A proline at the start of a short helix, with an aspartate just before it and a threonine just after, is the landmark of this site. The target is a halobacterial output domain-containing protein from Natrialba, possibly a single domain of it, and the binder is a nanobody of 125 residues. All structures and outcomes here are computational predictions, and none comes from an assay.

Target sequence: MDSKVHQRTNSTAGSTAMGQHDYDVDHTASLAVINAVSAVADRDPTELPPLYETIDPDALDALLSEQTETGVRPEVSFSYDGYAVTVVRTETQLSVEVTE

Starting binder: QVQLQESGGGLVQAGGSLRLSCAASGRTSSILLMGWFRQAPGKEREFVAAIHELSGSTKYVDSVKGRFTISRDNSKNTVYLEMNSLKPEDTAVYYCGAQDVRGQYSDLLEGVAYWGQGTQVTVSS

Predicted starting complex, target first:
């Protein structure tokens, strides 16, 4: 099994650009955020600031891992490494939107 | 809260090959990166190779490029180091290390949150 990262852009097929990046819900929101921002910034994850300087990774993961009422999609937005990041959990995926 | 177990070390002649394995257990969903590090007698531990959990991108120290290959099981709980064209200077204890998304991961070595116990690789001339 290759990486479970599915990188999708709003306008560009097959490239790592700003937009939506989808991940299986088996991954944590923290890992998904770091991966998505790494892809958009074109920088190795070890070149990014530690996520905890921006948001508590345990709190983020817990919020996005919780089952909610049918039809409710938890969403968290914050700034990380100079990007606007929004994470939404669906039934099967974590979607990470990265914009400037 | 993550446990790492190495295996696959041993004695091999120069020019030979070995494959190391590192199995991770516990809270593995927080692992950002897994890698291999080594410590030769009388030397400090050094970075060898690493692979990122989601992207699968890899990094290598220059001295092993073209000879060693790091890879990951599709389950993402096990990483491997295929070591080819081994040289006596590759002799060391090889450690598996993992970085955690909650930590300071800006340094490959100092950012390691979890270590295995190590496996000996000895390359005879």
């Amino acid at each position: 099994m290759d990486s479970k990262v599915h990188q999708r852009t709003n306008s560009t097929a097959g490239s790592t650009a700003m937009g939506q990046h989808d991940y299986d819900v088996d991954h944590t929101a923290s890992l998904a955020v770091i991966n998505a921002v790494s892809a958009v910034a074109d920088r190795d994850p070890t070149e990014l600031p530690p996520l905890y300087e921006t948001i508590d990774p345990d709190a983020l993961d817990a919020l996005l891992s919780e089952q909610t009422e049918t039809g409710v999609r938890p969403e968290v937005s914050f700034s990380y490494d100079g990007y606007a990041v929004t994470v939404v959990r669906t039934e099967t995926q974590l979607s990470v939107e990265v914009t400037e | 809260q993550v446990q790492l177990q190495e295996s696959g070390g041993g004695l091999v002649q120069a020019g030979g090959s070995l494959r190391l394995s590192c199995a991770a257990s516990g809270r593995t969903s927080s692992i950002l990166l897994m890698g291999w590090f080594r410590q030769a007698p009388g030397k400090e531990r050094e970075f060898v190779a690493a692979i990122h959990e989601l992207s699968g991108s890899t990094k290598y120290v220059d001295s092993v490029k073209g000879r060693f290959t790091i890879s990951r099981d599709n389950s993402k709980n096990t990483v491997y180091l295929e070591m080819n064209s081994l040289k006596p200077e590759d002799t060391a204890v090889y450690y598996c290390g993992a970085q955690d998304v909650r930590g300071q991961y800006s340094d490959l070595l100092e950012g390691v949150a979890y270590w295995g116990q190590g496996t000996q690789v000895t390359v005879s001339s």

Numbering runs sequentially along each chain and follows no antibody scheme. The landmark is the target's P45, between D44 and T46. The site also includes a helix bearing S30, L31, I34 and N35, a loop through P49 and P50, and an acidic helix with D58 and D61.

In the starting model, the binder's CDR1 places L32 against P45 and pairs R27 with D58. In CDR2, H52 and K59 engage D44, while L54 lies against Y23, H27, L31 and N35. In CDR3, V101 meets the L31 helix, R102 forms a salt bridge with D58, and Y105 lies along I34, P45, P49 and P50. Each mutant is compared with the parent sequence, meaning the best design up to that point, and substitutions are always in the binder.

Upon substitution of Q to M at position 104, the complex is predicted to form far less readily. In the parent, this CDR3 glutamine only grazes the target's P50 and Y52, and with methionine the binder cannot be placed reliably. Methionine is similar in length but lacks the amide's hydrogen-bonding groups. That loss may matter, although such faint original contacts do not explain so large an effect. The parent is kept.

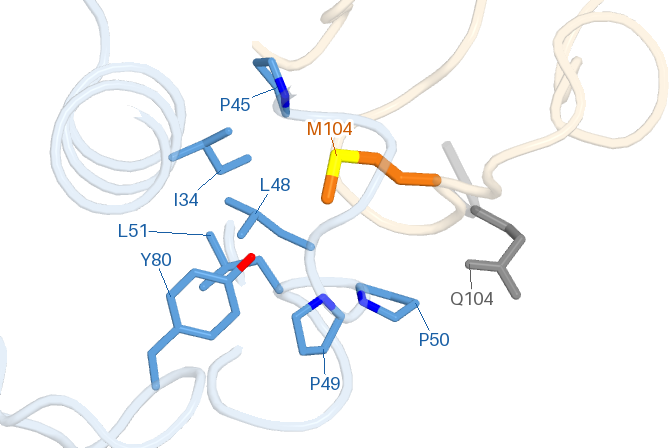
Q to M at position 104 near the target's I34, P45, P50 and Y80, with the old side chain gray, the new one orange and target residues blue. Only one of the repeated predictions is pictured each time, with dashes for its possible hydrogen bonds; the text goes by what most predictions agree on, which may be fewer bonds.

The binder with R to T at position 102 is expected to bind far less avidly than the parent sequence. This CDR3 arginine rests against the target's P57 and forms a salt bridge with D58, whereas the mutant yields no dependable model of the complex. Threonine is short and uncharged, so it probably cannot reach the acidic helix. The arginine stays.

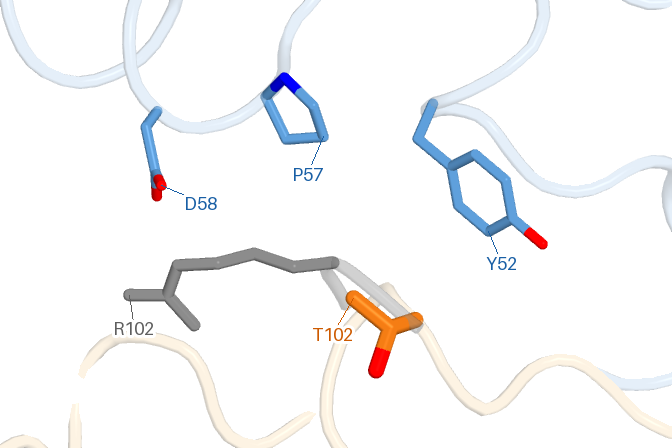
R to T at position 102, with the target's Y52, P57 and D58.

With H to F at position 52 and G to R at position 103, predicted binding improves. In CDR2, phenylalanine gives up the histidine's hydrogen bond to the target's D44 but still lies against D44 and P45. In CDR3, the new arginine merely brushes Y52, much as the glycine brushed P50 and Y52.

The larger change is nearby. The binder's Q104 gains hydrogen bonds to the target backbone at P45, P49 and L51, while Y105 leaves I34 and P45, and V101 leaves S30. CDR3 appears to settle differently, but neither substitution can be credited alone. Both are carried forward in the new parent sequence.

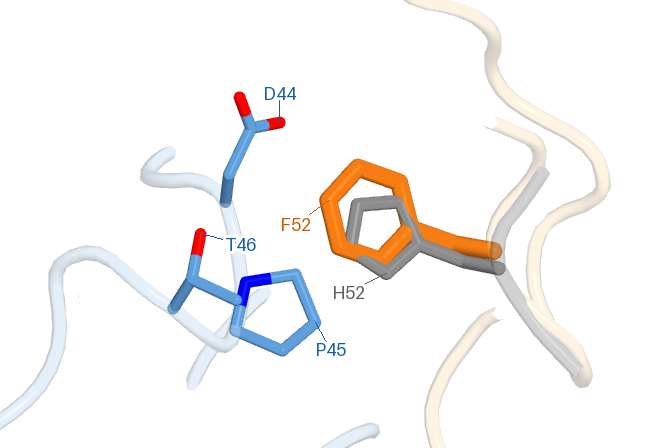
H to F at position 52, with the target's D44, P45 and T46.

Upon substitution of F to L at position 52, the modelled complex forms far less readily. Leucine still touches the target's P45 but loses D44. Both side chains are hydrophobic, so the difference probably lies in shape: a flat ring can span these neighbouring residues better than a smaller, branched group. F52 is retained.

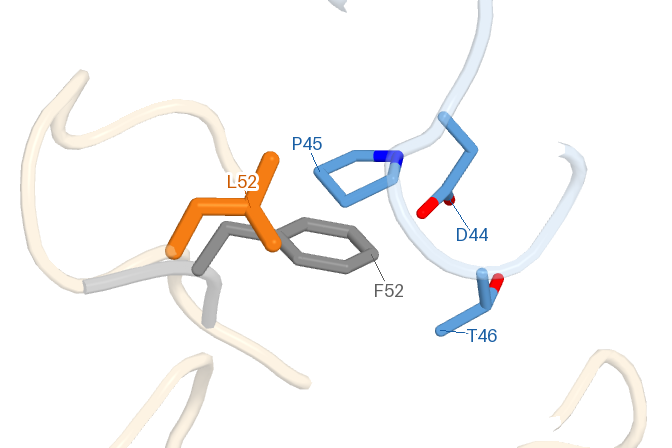
F to L at position 52, with the target's D44, P45 and T46.

The binder with Q to F at position 104 is predicted to bind about as avidly as the parent. The glutamine now sits against the target's I34 and P50 and hydrogen-bonds to Y80 and the backbone of P45, P49 and L51. Phenylalanine makes no lasting contact, while the binder's V101 regains S30 and R102 settles against D58. These gains may compensate, but the contacts do not really explain why losing so much costs so little. The parent keeps Q104.

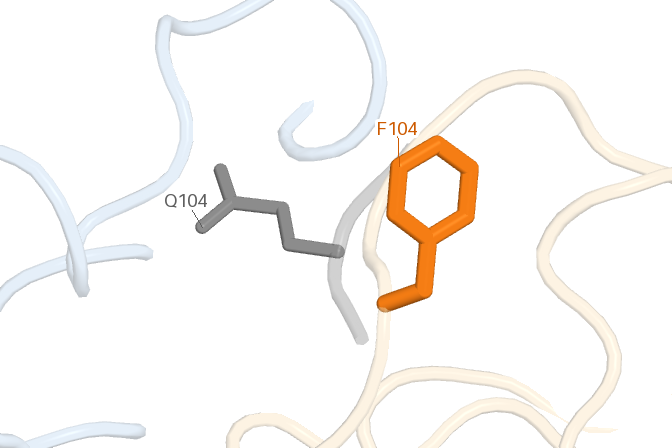
Q to F at position 104, with the old binder laid onto the new pose and no target residue near enough to be drawn.

With F to S at position 52, predicted binding weakens sharply. Serine holds neither D44 nor P45 of the target, and the binder's nearby L54 loses Y23. Removing the ring probably leaves a gap that a small hydroxyl group cannot fill, loosening this part of CDR2. The substitution is discarded.

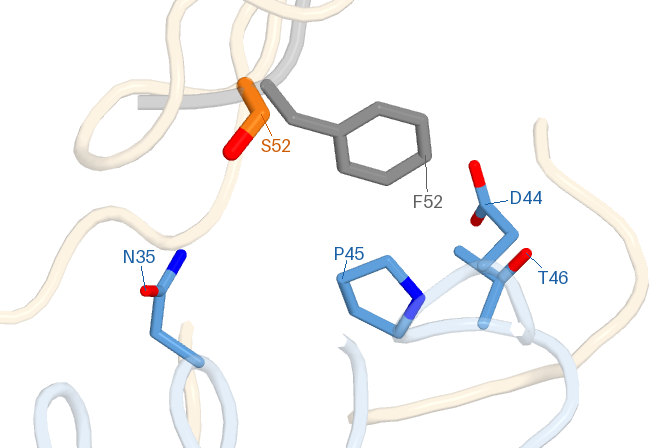
F to S at position 52, with the target's N35, D44, P45 and T46.

Upon substitution of L to I at position 32, the complex is predicted to form more readily. Either isomer rests against the target's P45, and the gains appear elsewhere. The binder's S29 forms a backbone-to-backbone hydrogen bond with T28, its S30 leans on T28, and V101 recovers the target's S30. Isoleucine branches closer to the backbone and may hold CDR1 in a shape that suits the T28 loop. This mutant becomes the parent sequence.

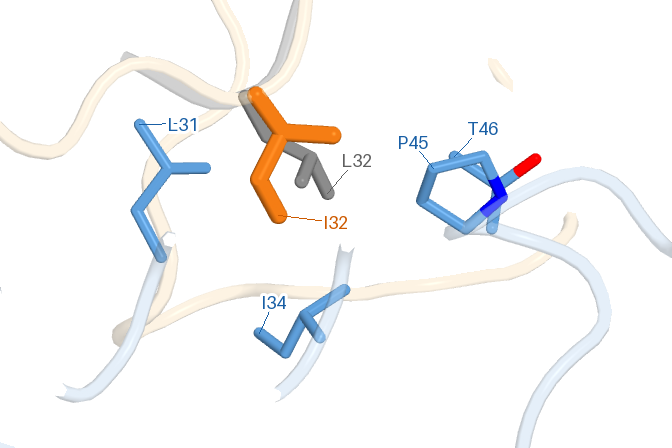
L to I at position 32, with the target's L31, I34, P45 and T46.

The binder with I to V at position 32 and L to M at position 54 is expected to bind less avidly than the parent. Valine still meets the target's P45, but the binder's S30 slips off T28. In CDR2, methionine keeps the leucine's contacts with Y23, H27, L31 and N35 and loses one with V5. A smaller residue at 32 or a more flexible one at 54 could loosen the fit, and the pair does not tell us which. Neither is kept.

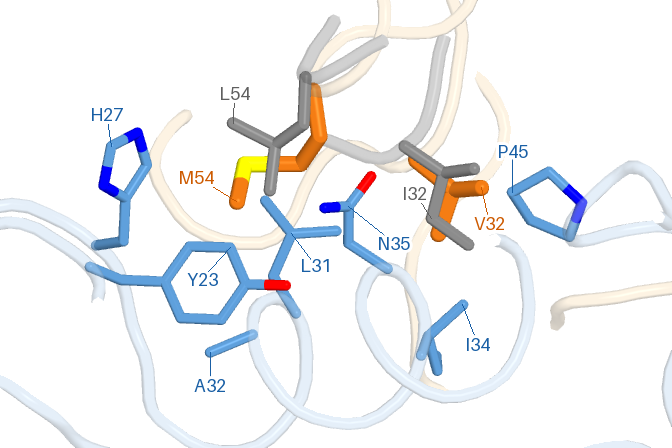
L to M at position 54 and I to V at position 32, with the target's Y23, H27, L31, I34, N35 and P45.

With F to V at position 52 and R to Y at position 103, computed binding weakens greatly. The phenylalanine covers the target's D44, P45 and T46, but valine reaches only P45. Tyrosine, like the arginine, just grazes Y52. The binder's S29 and S30 lose T28 and V101 trades L31 for P57, while R27 gains a salt bridge with D58. The result fits the earlier losses of the ring at 52, though position 103 may contribute. The parent stands.

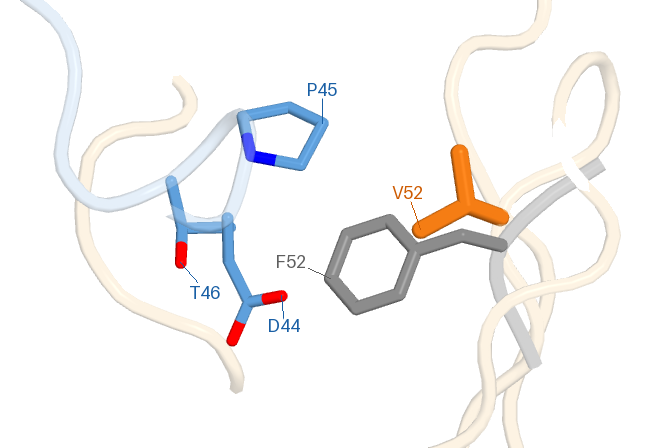
F to V at position 52, with the target's D44, P45 and T46.

Upon substitution of S to R at position 55 and Q to V at position 104, the complex is predicted to form far less readily. The CDR2 serine has only a glancing contact with the target's N35, the glutamine has its hydrogen-bond network, and the mutant has no reliable placement at all. Valine cannot reproduce those bonds, and arginine may crowd N35. Since phenylalanine at 104 was tolerated, lost hydrogen bonds need not be the whole cause. Both substitutions are dropped.

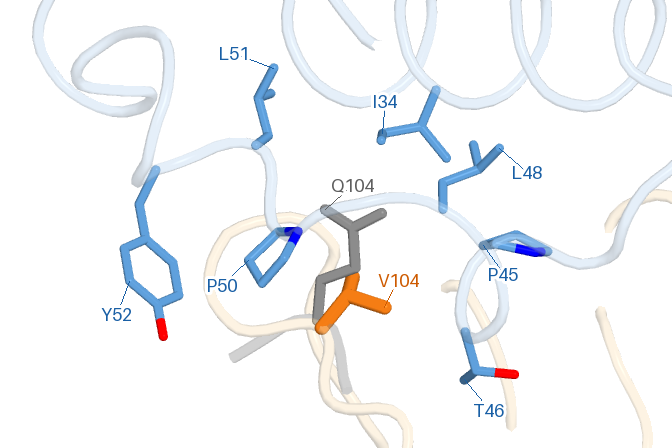
Q to V at position 104, with the target's I34, P45, P50 and L51.

The binder with S to G at position 29 is expected to bind more avidly than the parent. This CDR1 position keeps its backbone-to-backbone hydrogen bond with the target's T28 and adds a further bond from its backbone to that residue. Glycine has no side chain and allows unusual backbone angles, which may let the loop approach more closely. G29 is carried into the new parent sequence.

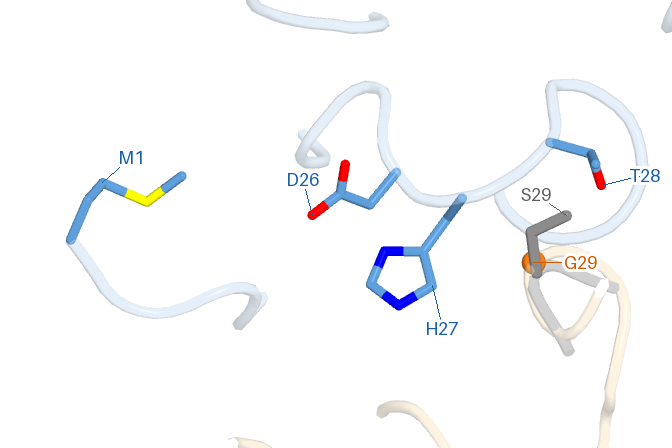
S to G at position 29, with the target's D26, H27 and T28.

With R to K at position 102, predicted binding holds steady. In this parent, the arginine forms salt bridges with both D58 and D61 of the target. Lysine keeps the bridge to D58, loses D61 and gains contact with P57. The bridge to D61 therefore seems dispensable, or is offset by the new packing. The parent retains arginine.

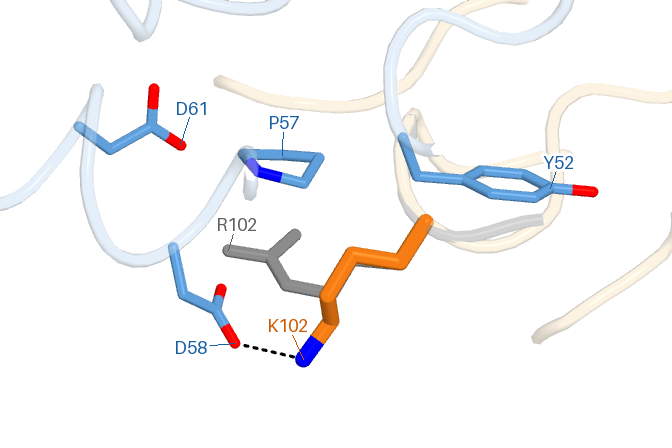
R to K at position 102, with the target's P57, D58 and D61.

Upon substitution of R to H at position 102, the modelled complex forms about as readily. Histidine lies against the target's P57 and D58, and a hydrogen bond to D58 replaces the salt bridges. Taken with lysine, and with threonine in the starting design, this suggests that reaching D58 with a polar group matters more than carrying a full positive charge. The parent is unchanged.

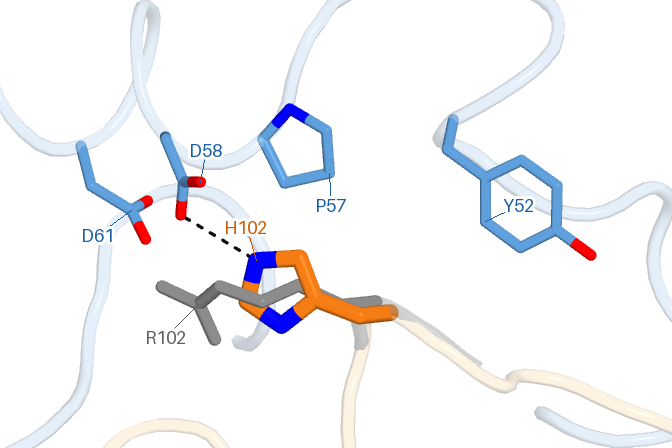
R to H at position 102, with the target's P57, D58 and D61.

The binder with V to I at position 101 is predicted to bind far less avidly than the parent. Valine fits against the target's S30, L31 and I34, and isoleucine loses L31. Although the binder's E53 picks up L31, CDR1 suffers: G29 loses its backbone-to-backbone bond with T28, S30 leaves T28, and I32 leaves P45. One extra carbon in a snug space seems enough to displace the neighbouring loop. V101 stays.

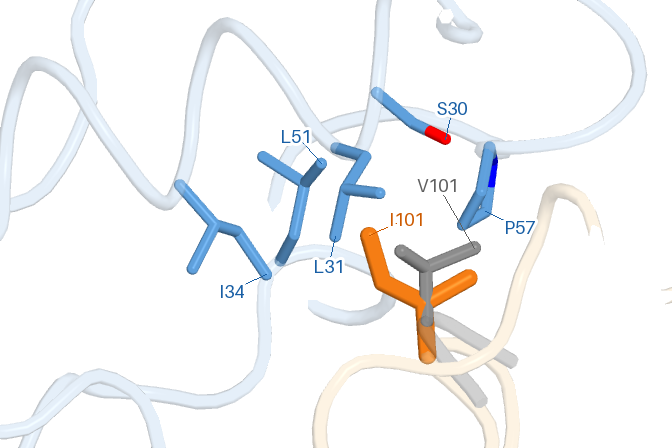
V to I at position 101, with the target's S30, L31 and I34.

With S to T at position 55, expected binding is essentially unchanged. Both residues only skim the target's N35. At this edge of the interface, the added methyl group apparently finds nothing to grip or disturb. The parent keeps serine.

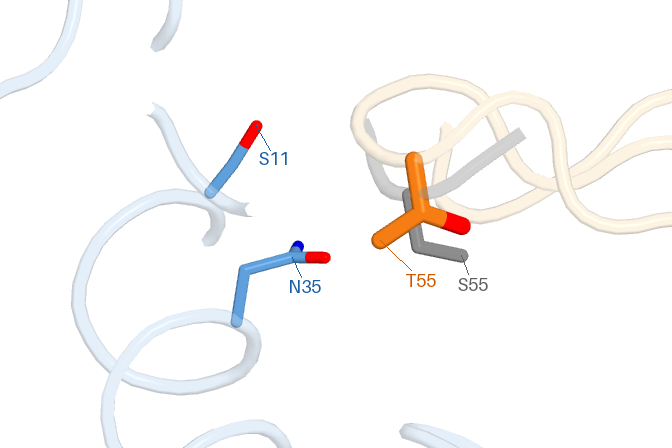
S to T at position 55, with the target's S11 and N35.

Upon substitution of L to F at position 33, the complex is predicted to form about as readily. This CDR1 leucine hardly reaches the target's T46, whereas phenylalanine rests against it. A ring probably gains little from covering a small, partly polar residue, and an added contact need not be an added benefit. The substitution is not adopted.

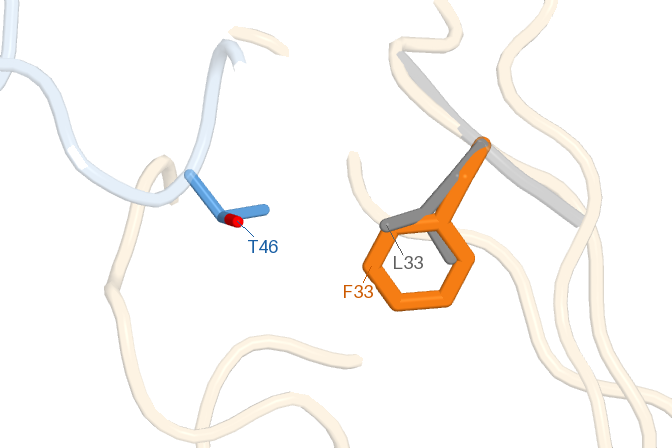
L to F at position 33, with the target's T46.

The binder with F to L at position 52 and S to V at position 106 is expected to bind less avidly than the parent. Leucine touches the target's D44 and P45 but gives up T46. In CDR3, where serine only brushed T46, valine forms a backbone-to-backbone hydrogen bond with it. The loss is milder than for leucine alone, perhaps because of that bond, although the parent has also changed since then. Neither substitution is carried forward.

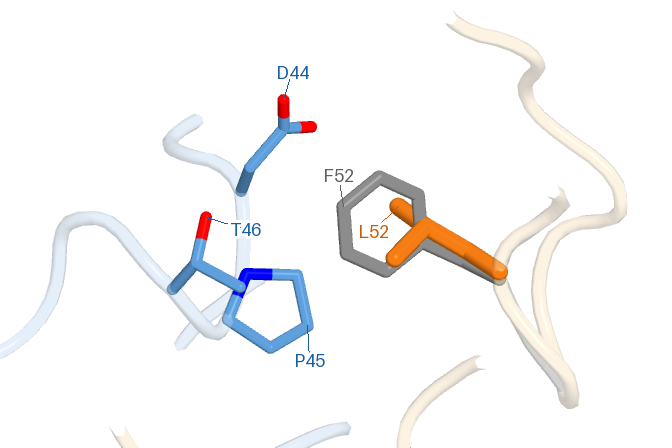
F to L at position 52, with the target's D44, P45 and T46.

With Y to E at position 105, predicted binding holds steady. This CDR3 tyrosine made broad contacts in the starting design, but in the present parent it only grazes the target's T46, as does glutamate. So drastic a chemical change probably passes because the side chain has left the core of the interface. The parent keeps Y105.

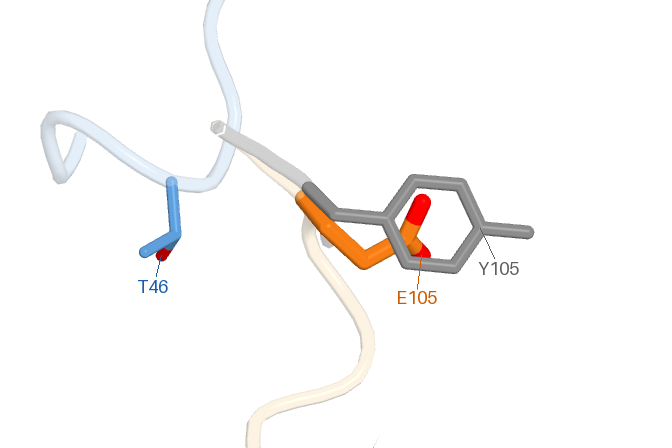
Y to E at position 105, with the target's T46.

Upon substitution of G to S at position 29 and Q to F at position 104, the complex is predicted to form far less readily. Serine loses the glycine's hydrogen bonds to the target's T28, and phenylalanine keeps only P50 from the glutamine's contacts. The binder's S30 leaves T28 and L108 leaves T46, while I32 gains I34. Reversing the glycine substitution should cost something, and phenylalanine at 104 was neutral in an earlier parent, so the large loss may reflect loosening CDR1 and CDR3 together. The parent is kept.

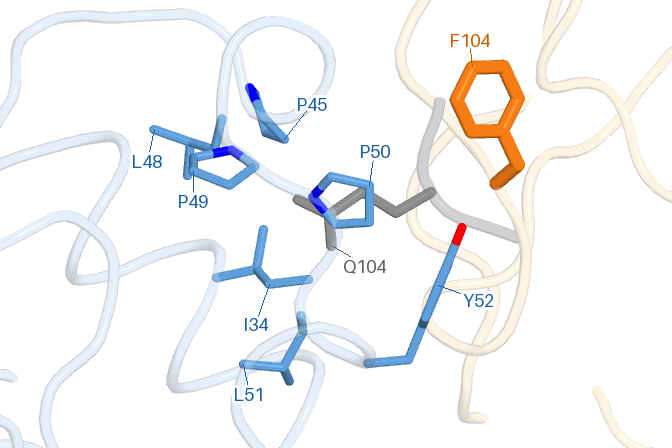
Q to F at position 104, with the target's I34, P45, P50 and L51.

The best design overall carries S to G at position 29, L to I at position 32, H to F at position 52 and G to R at position 103. It is predicted to bind far better than the starting design, and its interface is modelled with confidence.

Final binder: QVQLQESGGGLVQAGGSLRLSCAASGRTGSIILMGWFRQAPGKEREFVAAIFELSGSTKYVDSVKGRFTISRDNSKNTVYLEMNSLKPEDTAVYYCGAQDVRRQYSDLLEGVAYWGQGTQVTVSS

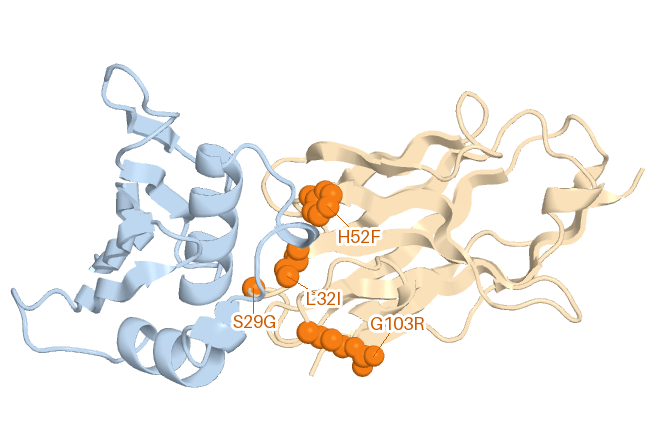
The whole final complex, with the target pale blue, the binder pale orange and the side chains that differ from the start as orange spheres.

For this target, the predictions favor an aromatic ring at binder position 52, lying across D44, P45 and T46. They favor isoleucine at 32 against P45, glycine at 29 for backbone bonding to T28, and valine at 101 against S30, L31 and I34. Position 102 needs a polar side chain that reaches D58, and arginine, lysine and histidine all serve. Glutamine is the safest choice at 104, where it bonds to Y80 and exposed target backbone, although phenylalanine is tolerated in one parent. The binder's L54 against Y23, H27, L31 and N35, its K59 paired with D44 and its L108 on T46 complete the modelled interface, but none is tested alone.

The predictions argue against small or aliphatic residues at 52, isoleucine's extra bulk at 101, threonine at 102, and methionine at 104 in the starting design. Positions 33, 55 and 105 accept the single substitutions tried, with no predicted gain.